Mutating a minibinder against an HTH-type transcriptional regulator

The target is an HTH-type transcriptional regulator from a Crocinitomicaceae bacterium, possibly one domain of it.

Target sequence: MHSKEVTAVQESFIEHWQEIGKHWGVPKALLAVHAWLIVCSEPQSTDDVMSHLGMSRGNAHNMLLDLVAWGLAHPIKKLGKRQIRFMAEKEEWAMMTAIIRIRKKRELDPFLTLEDWRRVHTSELKSESCDGLEERLVSWMVTARKMDRLTHLASREDESWWKRWLFSALRTN

Starting binder sequence: SEEAKEFPLALVHVVENDDEETLRRLISAAESGDYDGLRALIKKLKGKFDRDSVMSKWFLDMFRTLLRFARAMSQ

Predicted structure:
């Protein structure tokens, strides 16, 4: 996988984390970077990720930025260091929120861009050749917005009421 | 359990039908820890769920992913 500085246990964890997370709809490389940050005791730079995981600088940096955007990693400025360093988010429930956000971004957000497209093409949509299309797009957008609202309700970061329900339901037979 | 799946379906139902009052009641019961009240509300909605709707299928699949993760964390 990469340099001899990665222990057999660290390598095993990275592979296991990638297997667990493959159903989350995220790139395998992103899961590897996340797993690396989890197992490391020290904040990691882009160069550290490059060296230990055998990735290009651009790819390593993009993966780190994606993790930050999803709340799975935090940038850290350390005095006397030339590069920004990153460490994994330690709050266990942050992963559940991240899963919701990742699925929204991959499955719903691209669909939501149809609204911008529709607004740009308003006059063309009134043409005879597009009969019924705008009404269908509006109907789809209503559904998509309701789905978006559901993700916001489920991804609140404070003590989530749905998380407490989930654990209560798991305890009742 | 089947009860665990009923909460996400209740949320889909009330959002799909723009039932803001019932949504507020569901959230209020959950936030206050009134789980008996929450179960009673969900039970009243149970016969009205549309499990075949696009919203139901999508949200329930996401919830199953979360449930699988929660079980892994609890050992």
């Amino acid at each position: 996988m990469h340099s001899k500085e990665v222990t057999a246990v660290q390598e095993s964890f990275i592979e296991h984390w990638q297997e667990i997370g493959k159903h989350w709809g995220v790139p395998k490389a992103l899961l590897a970077v996340h797993a690396w940050l989890i197992v490391c005791s020290e904040p990691q730079s882009t160069d550290d990720v490059m060296s230990h995981l055998g990735m290009s600088r651009g790819n390593a940096h993009n993966m780190l930025l994606d993790l930050v955007a999803w709340g799975l990693a935090h940038p850290i400025k350390k005095l006397g260091k030339r590069q920004i360093r990153f460490m994994a988010e330690k709050e266990e429930w942050a992963m559940m929120t991240a899963i919701i956000r990742i699925r929204k971004k991959r499955e719903l957000d691209p669909f939501l861009t149809l609204e911008d497209w529709r607004r740009v093409h308003t006059s063309e949509l009134k043409s005879e050749s597009c009969d019924g299309l705008e009404e269908r797009l509006v109907s789809w957008m209503v559904t998509a917005r309701k789905m978006d609202r559901l993700t916001h309700l489920a991804s609140r970061e404070d003590e989530s009421w749905w998380k407490r329900w989930l654990f209560s339901a798991l305890r009742t037979n | 359990s089947e009860e665990a799946k009923e909460f996400p379906l209740a949320l889909v139902h009330v959002v799909e039908n723009d039932d803001e009052e019932t949504l507020r009641r569901l959230i209020s019961a959950a936030e206050s820890g009134d789980y008996d009240g929450l179960r009673a509300l969900i039970k009243k909605l149970k016969g009205k769920f549309d499990r075949d709707s696009v919203m139901s299928k999508w949200f329930l699949d996401m919830f199953r992913t979360l449930l699988r993760f929660a079980r892994a964390m609890s050992q």

Every structure and effect on binding described here was computed, not measured.

1. The first variant of the binder carried Ala4→Leu + Phe7→Trp + Glu31→Tyr + Arg68→Phe. Phe7 had packed against target Trp161 and Trp165, and Glu31 had paired with target Arg156, while Ala4 and Arg68 made only glancing contact. Predicted affinity fell. Phe68 reached target Ile20, but Trp7 kept only Trp165 and Tyr31 lost the salt bridge. No single mutation could be blamed, and the starting design remained the current lead.

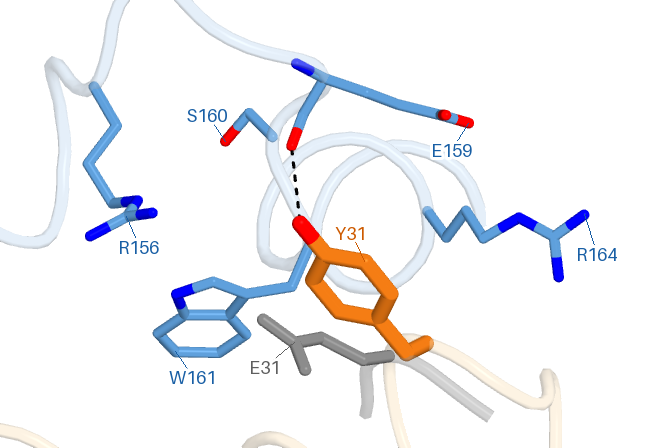
Glu31→Tyr near target Arg156, Trp161 and Arg164, with the old side chain gray, the new one orange and target residues blue. Throughout, dashed lines are the polar contacts of just the one model drawn; the description keeps to bonds found in a majority of the models.

2. In Val12→Ile + Ile42→Val, the helix 1 valine had grazed target Leu150, and the helix 3 isoleucine had no stable target contact. The pair was computed to be unfavorable. Ile12 packed against Leu150, but binder Phe59 lost target Ala154. Trimming Ile42 may have loosened the binder's own core.

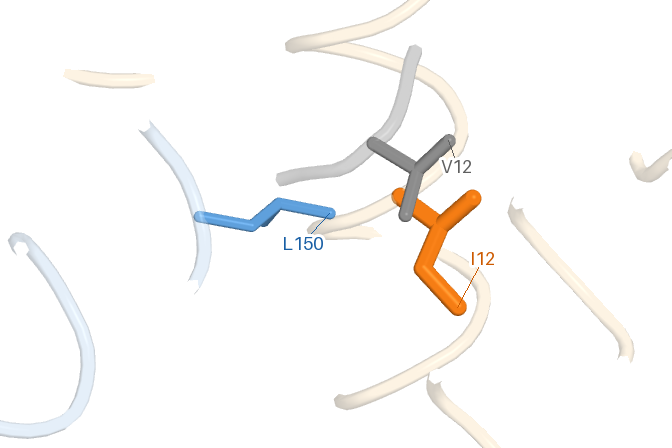
Val12→Ile beside target Leu150.

3. Next came Glu3→Asp + Ala4→Lys + Leu38→Gln + Met73→Gln. Of the original residues, only Leu38 had packed firmly, against target Trp165. This variant was expected to reduce affinity. Gln38 merely brushed that tryptophan and the others gained no firm contact, suggesting that a polar amide was a poor substitute for leucine beside the ring.

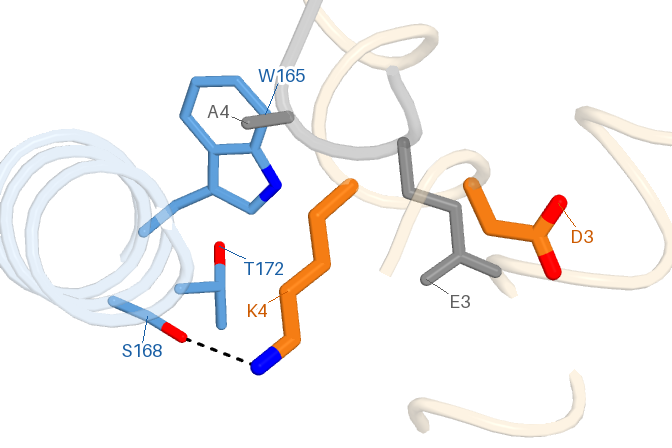
Ala4→Lys and Glu3→Asp near target Trp165, Ser168 and Thr172, with the old binder overlaid on the new pose.

4. Tyr35→Lys + Met62→Leu replaced a tyrosine lying against target Arg164 and Trp165 and a helix 4 methionine against target Ile100 and Arg103. Predicted affinity hardly moved. Leu62, similar in size and hydrophobicity, kept both partners. Lys35 made no lasting contact, so the tyrosine's packing seemed dispensable. Neither mutation was kept.

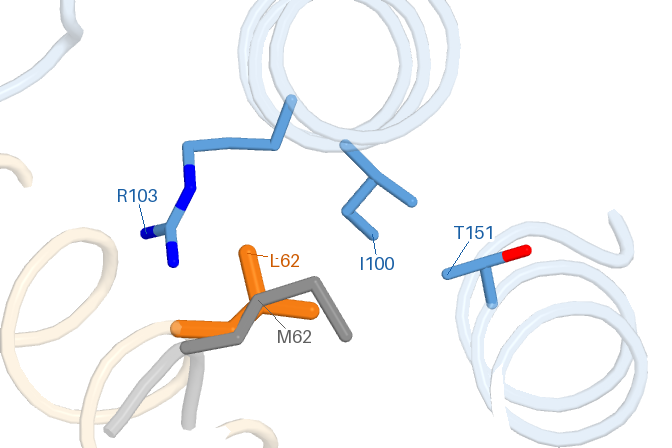
Met62→Leu among target Ile100, Arg103 and Thr151.

5. The next variant was Pro8→Leu + Glu31→Asp + Leu66→Phe + Met73→Ala. Pro8 had no consistent partner, Glu31 formed its salt bridge, Leu66 lay on target Met96, Ile99 and Ile100, and Met73 grazed target Glu92. Predicted affinity rose, and this became the current lead. Phe66 packed against target Trp93, Met95, Met96 and Phe167, Ala73 met target Trp17, and Leu8 brushed target Leu166. The larger ring plausibly filled its hydrophobic site better, although the credit could not be divided. Asp31 gave up the Arg156 salt bridge, which was evidently not essential.

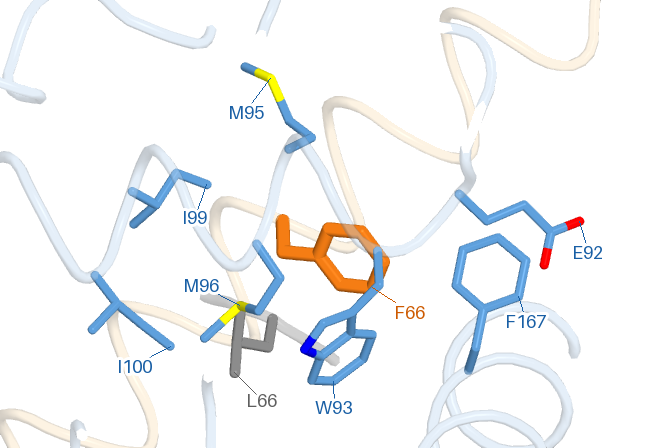
Leu66→Phe among target Trp93, Met95, Met96, Ile99, Ile100 and Phe167.

6. Tyr35→Leu + Phe66→Leu altered a contact with target Trp165 and the ring beside target Trp93. The combination was predicted to diminish binding. Leu35 still reached Trp165, whereas Leu66 returned to Ile99 and Ile100 and lost Trp93 and Met95. Since position 35 had tolerated lysine, loss of the phenylalanine was the likelier cause.

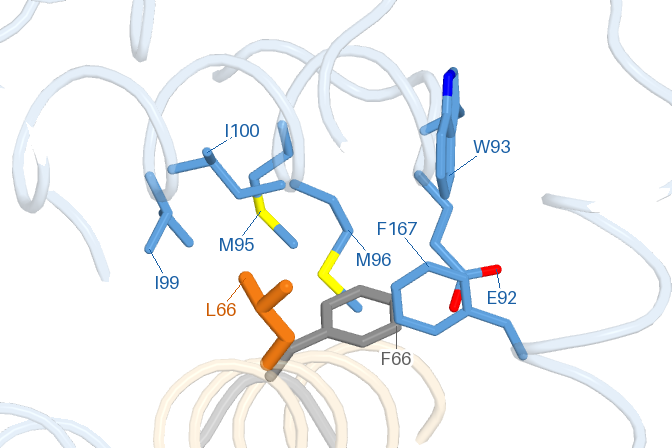
Phe66→Leu among target Trp93, Met95, Met96, Ile99, Ile100 and Phe167.

7. Trp58→Glu + Phe63→Val changed two aromatic residues in helix 4. Trp58 had hydrogen-bonded to target Glu107 and packed against Leu108, Met147 and Thr151, and Phe63 had rested on target Trp93 and Met96. Predicted affinity fell sharply, and no reliable bound arrangement emerged. Both mutations removed nonpolar bulk, and glutamate would probably have placed a negative charge beside Glu107.

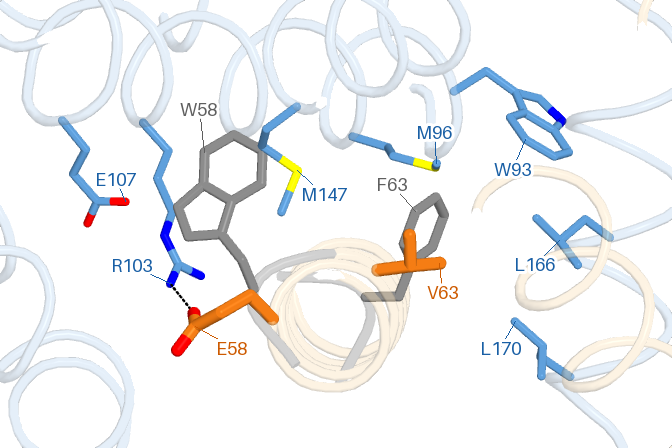
Trp58→Glu and Phe63→Val, with target Trp93, Met96, Arg103, Glu107, Met147 and Leu166.

8. Phe63→Val + Ala72→Asp replaced the same phenylalanine along with an alanine that sat against target Trp17. This was computed to be strongly unfavorable. Val63 only grazed target Met96, while Asp72 lost Trp17 and lightly touched target Phe13, His16 and Ile20. Valine was probably too small, and a carboxylate ill suited to a largely nonpolar patch.

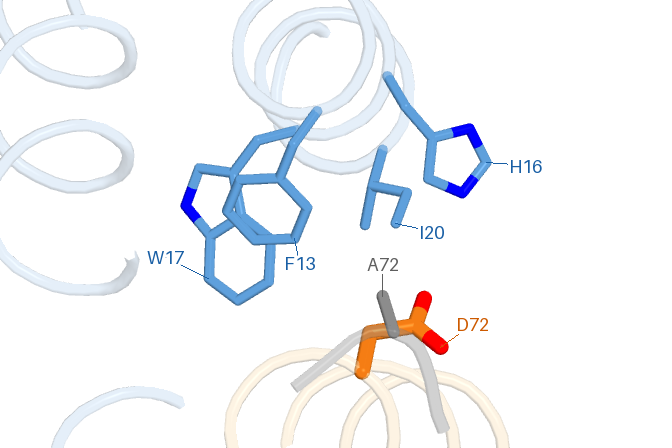
Ala72→Asp near target Phe13, His16, Trp17 and Ile20.

9. In Glu16→Gln + Arg71→Gln, the glutamate had formed a backbone hydrogen bond with target Lys146, and the arginine had no steady partner in the current lead. Predicted binding was essentially unchanged. Gln16 preserved the hydrogen bond, which apparently needed no charge, and Gln71 just reached target Asn173. The current lead stood.

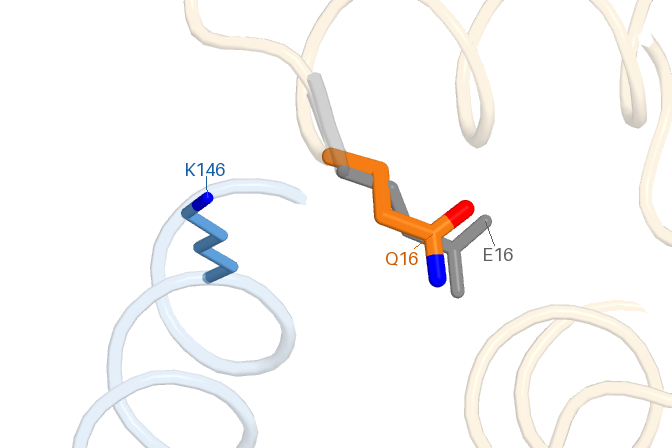
Glu16→Gln beside target Lys146.

10. Asp18→Leu + Phe63→Leu replaced a loop residue salt-bridged to target Lys146 and the ring on target Trp93 and Met96. The variant was expected to reduce affinity greatly, and its placement on the target was uncertain. Leucine could not supply the ion pair and may have underfilled the aromatic site. Phe63 looked important, although it had never been changed alone.

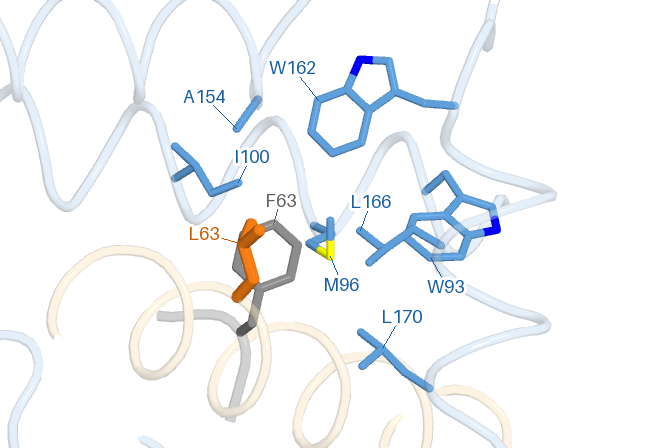
Phe63→Leu among target Trp93, Met96, Ile100, Trp162, Leu166 and Leu170.

11. Glu16→Asp + Leu67→Pro involved the backbone bond to target Lys146 and a helix 4 leucine touching target Leu170. Predicted affinity dropped. Asp16 gained a salt bridge to Lys146, but binder Asp18 lost its own. Pro67 made scant contact, and binder Met62 and Thr65 both left target Ile99. Proline lacks a backbone amide hydrogen and may have distorted the middle of the helix.

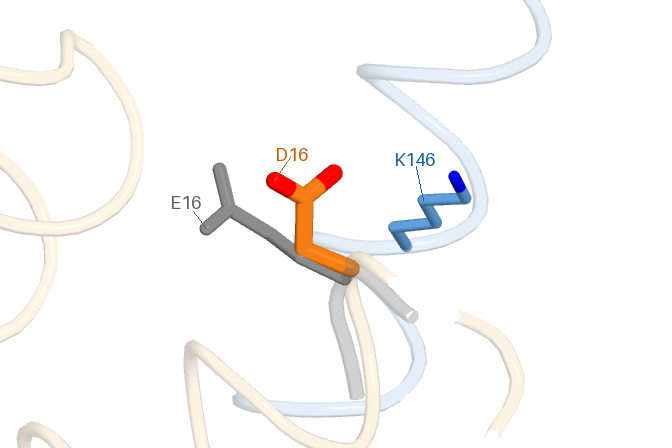
Glu16→Asp beside target Lys146.

12. Glu3→Lys + Ile27→Val + Asp61→His + Phe66→Met followed. Glu3 had lain against target Trp165, Ile27 had no stable contact, Asp61 had paired with target Arg103, and Phe66 had occupied the Trp93 site. Together they were predicted to diminish binding severely. His61 lost the salt bridge, Met66 shifted to target Ile99 and Ile100 much as leucine had, and binder Trp58 lost its hydrogen bond. These helix 4 losses offered the most likely explanation.

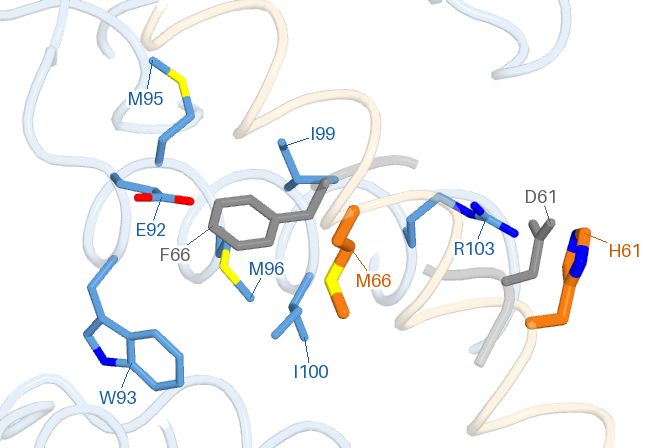
Phe66→Met and Asp61→His, with target Trp93, Met96, Ile99, Ile100 and Arg103.

13. Another variant combined Phe7→His + Glu20→Ile + Met62→Trp + Arg71→Lys. Phe7 had packed against target Trp162, Trp165 and Leu166, Glu20 had paired with target Arg149, and Met62 had covered target Ile99, Ile100 and Arg103. Arg71 had no regular partner. The result was a large fall in predicted affinity. His7 made hydrogen bonds to target Trp165 and Ser168 but left Trp162 and Leu166, Ile20 lost the salt bridge, and Trp62 exchanged Ile99 for Thr151. The new polar bonds apparently did not repay these losses, and tryptophan may have been too bulky where leucine had fitted.

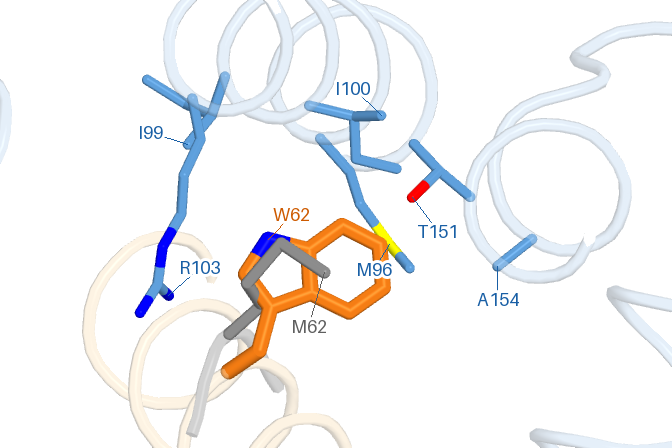
Met62→Trp among target Met96, Ile99, Ile100, Arg103 and Thr151.

14. Val54→Pro + Leu67→Glu changed a valine early in helix 4 that grazed target Met147 and the leucine on target Leu170. The pair was expected to enhance affinity and became the current lead. Neither new residue held a target contact, so the contacts did not directly explain the gain. Binder Trp58 added packing against target Arg103 and Lys104, and binder Leu11 against target Leu150. Proline is better tolerated near a helix's start than in its middle, and glutamate, unlike proline, would have preserved helical structure at position 67.

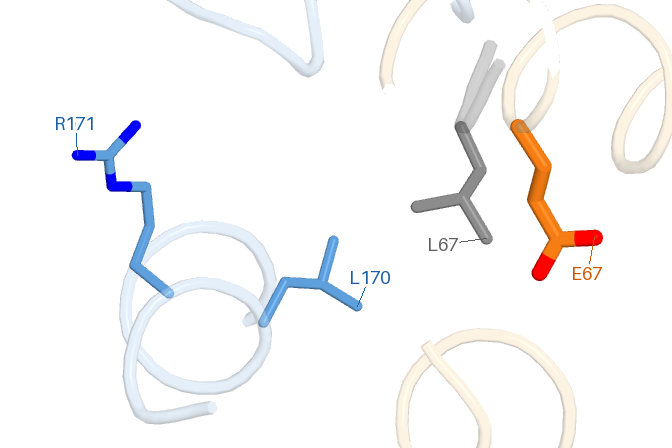
Leu67→Glu near target Leu170 and Arg171.

15. In Tyr35→Val + Arg71→Lys, the tyrosine by now only skimmed target Trp165, and the arginine still lacked a partner. The computed effect was neutral. Val35 packed against Trp165, binder Asp31 lost target Trp161, and Lys71 made no stable contact. Both positions appeared peripheral, and the variant was not adopted.

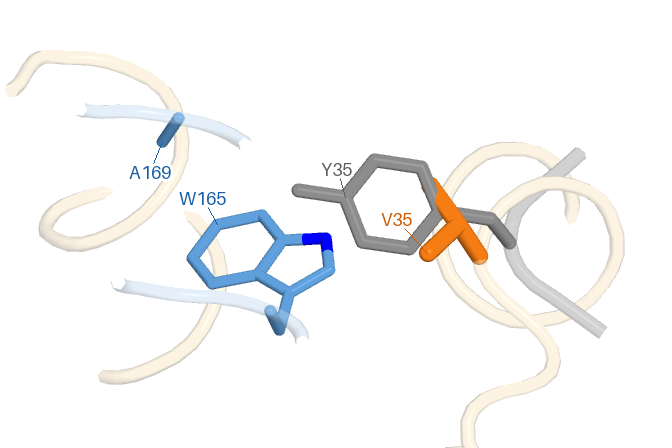
Tyr35→Val near target Trp165 and Ala169.

The best design was variant 14, which carried Pro8→Leu + Glu31→Asp + Val54→Pro + Leu66→Phe + Leu67→Glu + Met73→Ala. Its predicted binding was far better than that of the starting design, and its interface was modelled with confidence.

Final binder sequence: SEEAKEFLLALVHVVENDDEETLRRLISAADSGDYDGLRALIKKLKGKFDRDSPMSKWFLDMFRTFERFARAASQ

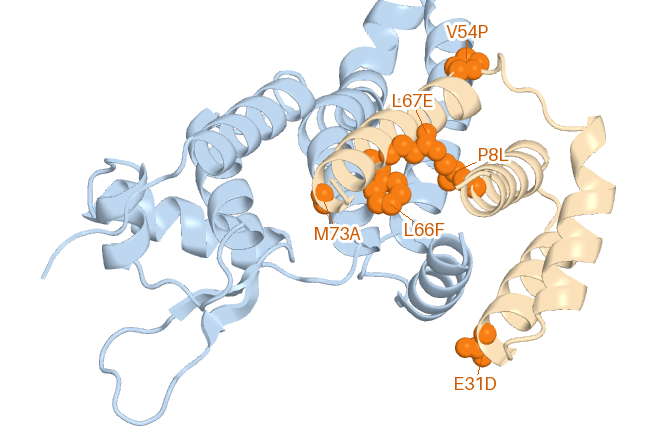
The final complex, with the target pale blue, the binder pale orange and side chains that differ from the start as orange spheres.

For this target, the predictions favored an intact helix 4 presenting large hydrophobic side chains: Trp58 against target Glu107, Leu108 and Met147, Phe63 against Met96, and Phe66 against Trp93, Met95 and Met96. Binder Phe69, never varied, covered target Trp17, Ile20 and Trp24. Position 62 suited methionine or leucine, and alanines at 72 and 73 fitted against target Trp17. In helix 1, binder Phe7 and Leu11 packed against target Trp162.

The predictions also favored keeping acidic Asp18, Glu20 and Asp61 opposite target Lys146, Arg149 and Arg103, whereas binder positions 35 and 71 were permissive. Since mutations always came in groups, these preferences were inferences. On that basis, the changes to avoid were shrinking the helix 4 aromatics, removing those three salt bridges, and introducing a charge at position 72, tryptophan at 62 or proline in the middle of helix 4.